Designing a nanobody against a Bacillota nucleotidyltransferase domain-containing protein

Target sequence: MNAQTNEIPQQYREDIDKALRILKAEGCTEVYLFGSLAEGRFNEGSDIDLAVKGCPKGKYYKIFGKLLMELNHSVDLIDLDRKNDFVRYIEQEGALLYVQ

Starting nanobody, numbered sequentially rather than by an antibody scheme: QVQLQESGGGLVQAGGSLRLSCAASGSNIRVKIMGWYRQAPGKQRELVAHSASYGFTEYADSVKGRFTISRDNAKNTVYLQMNSLKPEDTAVYYCNAIIRRANGRIGEYWGQGTQVTVSS

Every structure and binding outcome here is a computed prediction, not a measurement.

Consider F56K, in CDR2. Does it raise, lower or preserve predicted binding? It lowers it sharply. The binder's Phe56 rests against the target's Tyr60, Ile78, Asp79, Asn84 and Val87, and with lysine no reliable complex emerges. A flexible, charged chain is probably a poor replacement for a ring in this partly hydrophobic site.

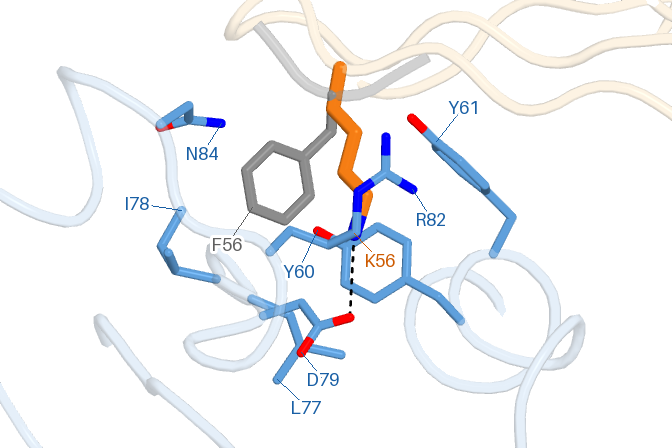
F56K near the target's Tyr60, Ile78 and Asp79, with the old side chain gray, the new one orange and target residues blue. Dashes in these pictures mark polar contacts in a single prediction; the text goes by what most predictions agree on, which may be fewer bonds.

Is the I99V variant, altered in CDR3, predicted to bind more strongly than the baseline? Yes, and it becomes the new baseline. Neither isoleucine nor the smaller valine keeps steady contact with the target, so the contacts do not explain the gain.

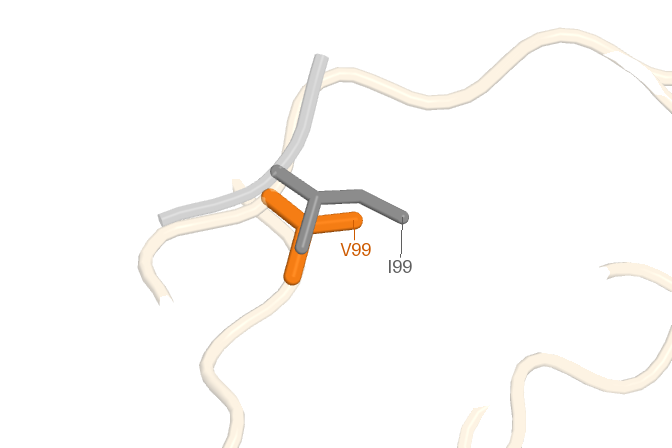
I99V, with no target residue close enough to draw.

Which word fits the predicted binding of R30F+S53Y+F56L, in CDR1 and CDR2: stronger or weaker? Much weaker. In the baseline, the binder's Arg30 forms a salt bridge with the target's Asp47, Ser53 hydrogen-bonds to the target's Asp76, and Phe56 occupies its hydrophobic site. The variant cannot be placed reliably, and no single substitution can be blamed.

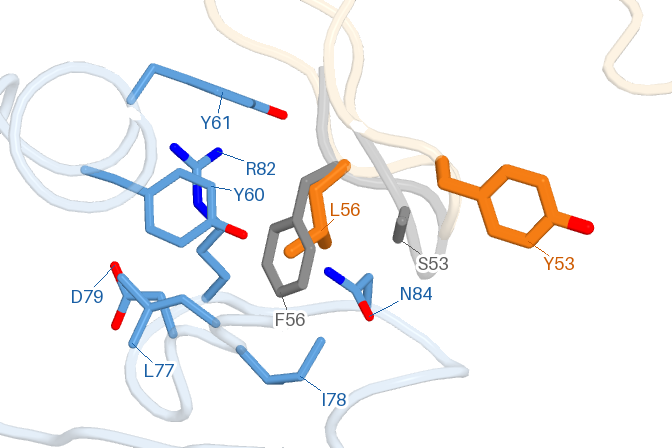
F56L and S53Y near the target's Tyr60, Tyr61 and Ile78.

True or false: Y54R, in CDR2, is predicted to favor binding. False; it disfavors it. Arginine forms a salt bridge with the target's Asp76 and stays against Ile78 and Phe86, but loses tyrosine's contact with the target's Phe34. In this baseline, the charge pair apparently does not repay the lost ring.

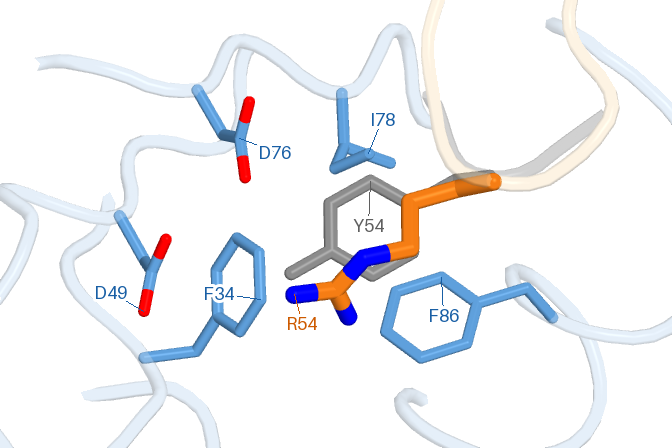
Y54R near the target's Phe34, Asp76, Ile78 and Phe86.

What does I33L, in CDR1, do to predicted binding? It lowers it. The binder's Ile33 meets the target's Tyr61, Phe64 and Leu68, whereas leucine reaches only Tyr61. With these neighbors, its different branching seems to fit the hydrophobic patch less well.

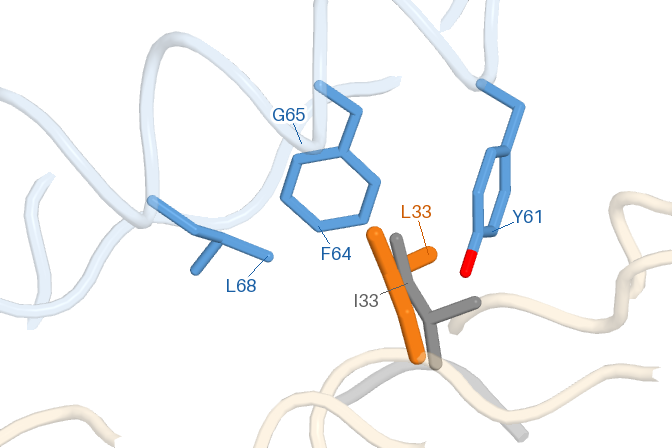
I33L near the target's Tyr61, Phe64 and Leu68.

Is the I106L variant, altered in CDR3, a stronger predicted binder than the baseline? No, far weaker. The binder's Ile106 lies against the target's Leu68 and Met69, and leucine yields no dependable complex. Leucine branches farther from the backbone, which may put bulk where there is little room.

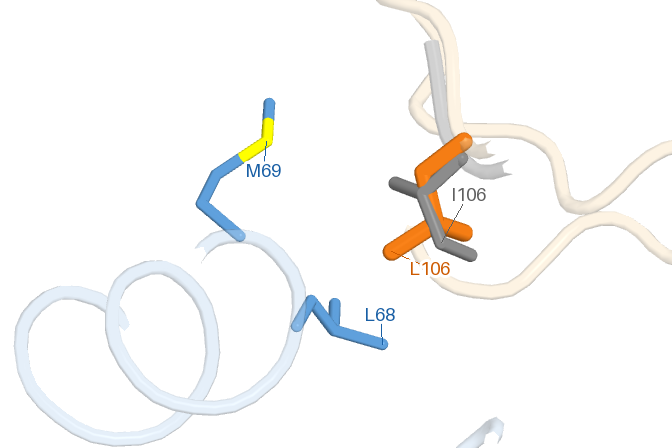
I106L near the target's Leu68 and Met69.

Is predicted binding stronger or weaker with I98G, in CDR3? Much weaker. The binder's Ile98 only grazes the target's Leu68, yet glycine leaves the binding arrangement uncertain. So light a contact hardly explains the drop; the side chain may help hold the loop in shape.

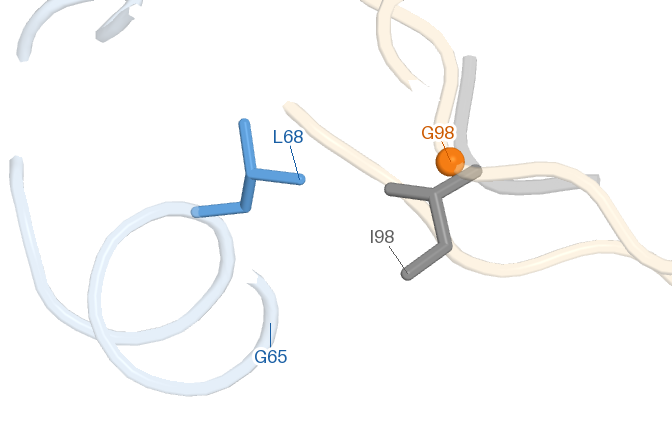
I98G near the target's Gly65 and Leu68.

True or false: I106A, in CDR3, should favor binding in the model. True, and it joins I99V in the baseline. Alanine gives up the target's Met69 but keeps Leu68, while the binder's Ile98 now meets the target's Gly65. A smaller side chain may let the loop settle closer to this helix.

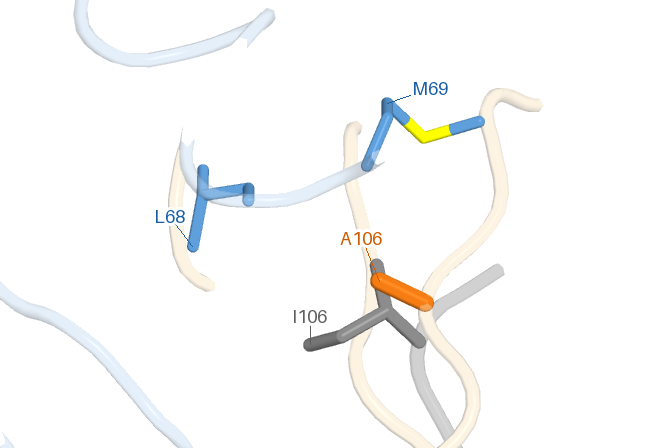
I106A near the target's Leu68 and Met69.

Consider E58R+R100E+A106F, in CDR2 and CDR3. Does predicted binding rise, fall or hold? It falls steeply, with no credible complex. Beforehand, the binder's Glu58 skims the target's Gly58 and Tyr61, Arg100 hydrogen-bonds to the backbone of the target's Asn72, and Ala106 touches the target's Leu68. The charge reversals or the added bulk could be responsible.

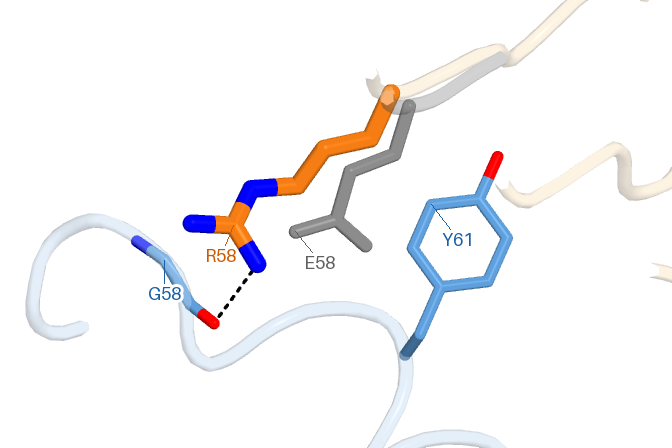
E58R near the target's Gly58 and Tyr61.

Does the I98F variant, altered in CDR3, beat the baseline in predicted binding? No, it is about equivalent and is not kept. The ring retains the target's Gly65 and Leu68 and adds Met69, while the binder's Ala106 gains a backbone hydrogen bond with that same leucine. There appears to be room for a ring, though extra contacts bring no clear gain.

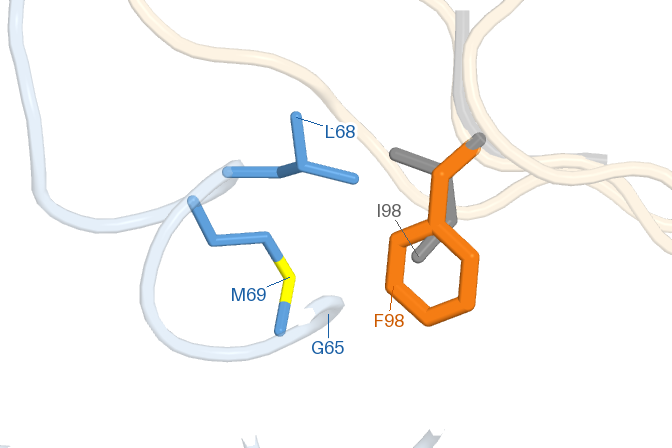
I98F near the target's Gly65, Leu68 and Met69.

Stronger or weaker: which describes predicted binding with F56N, in CDR2? Weaker. Asparagine hydrogen-bonds to the target's Tyr60 and the backbone of Asp79, but loses the ring's contacts with Ile78, Arg82 and Val87. As with lysine, polarity seems not to replace hydrophobic coverage.

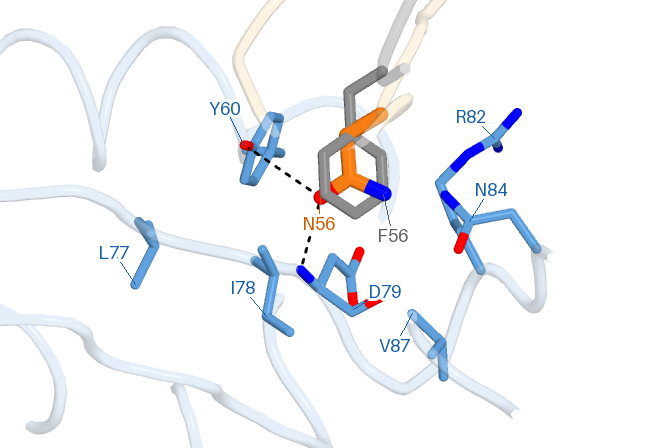
F56N near the target's Tyr60, Ile78, Asp79 and Val87.

True or false: G107S, in CDR3, is predicted to help binding. False; binding is essentially unaffected, so glycine stays. Both residues only brush the target's Met69, suggesting a position at the rim of the interface.

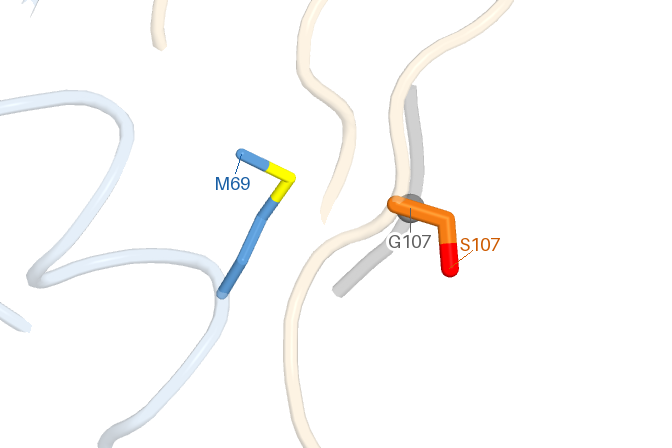
G107S near the target's Met69.

How does K32V+H50S+F56H, in CDR1 and CDR2, affect predicted binding? It lowers it greatly. Valine touches the target's Phe64 and Leu68 but forfeits lysine's salt bridge with Asp76 and hydrogen bond to the Val75 backbone. The binder's Ser50 still meets the target's Tyr61, while His56 loses the target's Arg82 and Val87. The bridge from the binder's Arg30 to the target's Asp47 also goes. These losses probably add up, but their shares are unknown.

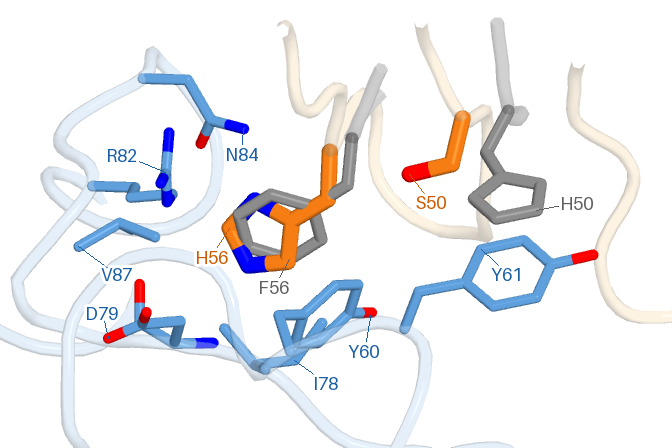
F56H and H50S near the target's Tyr60, Tyr61 and Ile78.

Is the H50I variant, altered in CDR2, a stronger predicted binder? No, it is about equivalent, and histidine stays. Either side chain leans on the target's Tyr61, which gains contact with the binder's Leu47 and loses it with Ile33. These shifts may roughly cancel.

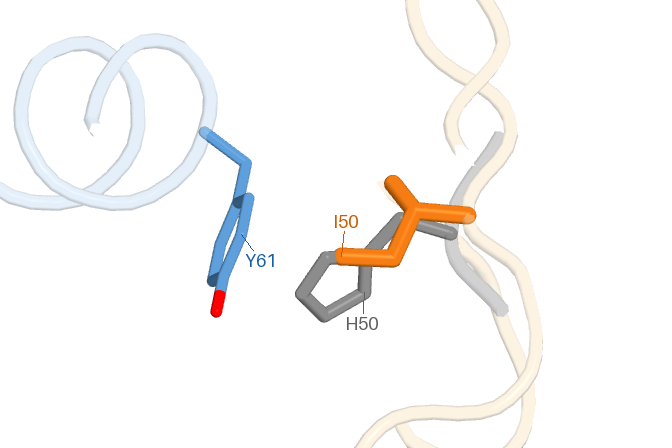
H50I near the target's Tyr61.

Would G107N, in CDR3, make predicted binding stronger or weaker? Neither, and it is set aside. Glycine's faint contact with the target's Met69 gives way to no lasting contact, again suggesting a peripheral position.

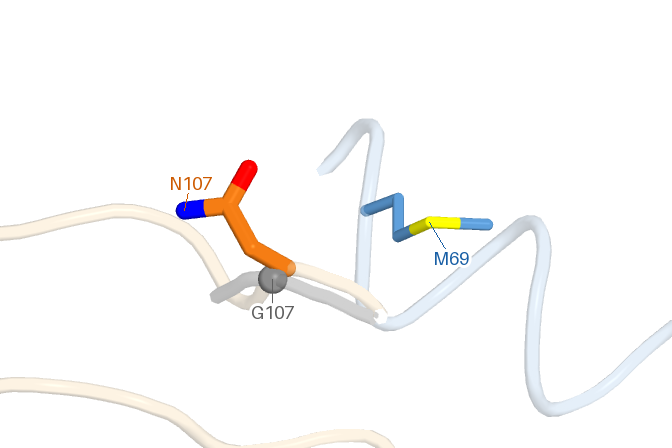
G107N near the target's Met69.

True or false: the model favors binding with K32Y, in CDR1. False; it disfavors it. Tyrosine keeps the target's Leu68 and hydrogen-bonds to Ser74, but loses the Asp76 salt bridge and the bond to the Val75 backbone. The binder's Arg30 and Arg100 also lose the target's Ser74. Positive charge likely matters beside this acidic patch.

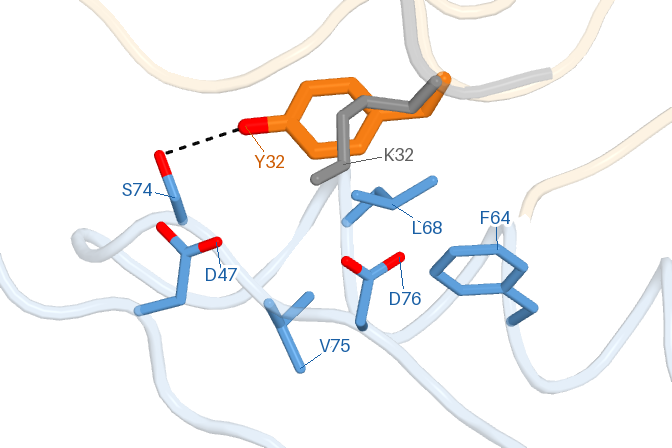
K32Y near the target's Asp47, Ser74, Val75 and Asp76.

Consider T57K, in CDR2. Does it raise, lower or preserve predicted binding? It roughly preserves it, and threonine stays. The binder's backbone still hydrogen-bonds to the target's Arg82 and adds a bond to Tyr61. Because these are backbone contacts, the side chain may matter little.

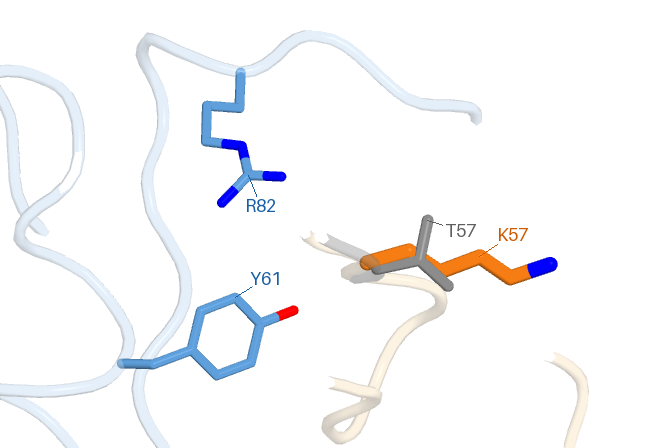
T57K near the target's Tyr61 and Arg82.

Is the I33L+Y54R+I98F variant, spanning all three CDRs, predicted to bind more strongly than the baseline? Yes, and it becomes the baseline. The binder's Leu33 now keeps the target's Tyr61, Phe64 and Leu68, and Phe98 extends beyond the target's Gly65 and Leu68 to Tyr61 and Met69. The binder's Arg54 again trades the target's Phe34 for a salt bridge with Asp76. The target's Tyr61 also gains the binder's Gly35 and Leu47, although the binder's Arg30 loses its salt bridge. Separately, two of these substitutions lowered predicted binding in an earlier baseline and one made no difference, so the gain probably depends on their context, perhaps a shared repacking around Tyr61.

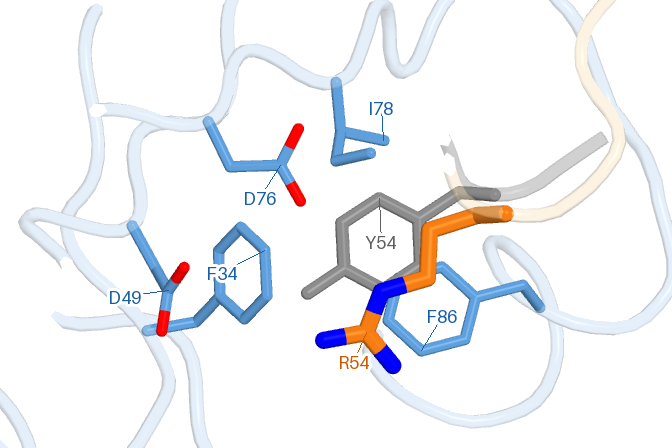
Y54R near the target's Phe34, Asp76, Ile78 and Phe86.

The best design overall carries I33L+Y54R+I98F+I99V+I106A, and its predicted binding is far better than the start's, with a confidently modelled interface.

Final sequence: QVQLQESGGGLVQAGGSLRLSCAASGSNIRVKLMGWYRQAPGKQRELVAHSASRGFTEYADSVKGRFTISRDNAKNTVYLQMNSLKPEDTAVYYCNAFVRRANGRAGEYWGQGTQVTVSS

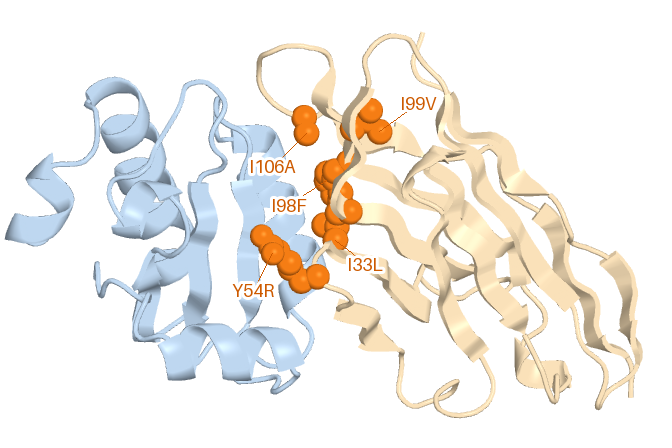
The final complex, with the target pale blue, the binder pale orange and side chains that differ from the start as orange spheres.

What does this target want from a binder? The predictions favor hydrophobic cover for its helical face of Tyr61, Phe64, Gly65, Leu68 and Met69, supplied by an aliphatic residue at binder position 33, a substantial nonpolar one at 98 and a small one at 106. They also favor phenylalanine at binder position 56, against the target's Ile78 and Val87, and lysine at 32, near the target's Asp47 and Asp76. At binder position 54, tyrosine does better unless arginine arrives with Leu33 and Phe98. Valine is preferred at 99 for reasons the contacts leave open, while 50, 57 and 107 tolerate the single substitutions tried.

The predictions argue against lysine or asparagine at binder position 56, losing the charge at 32, glycine at 98 and leucine at 106. They also caution against judging a substitution by added contacts, or only by how it fares alone.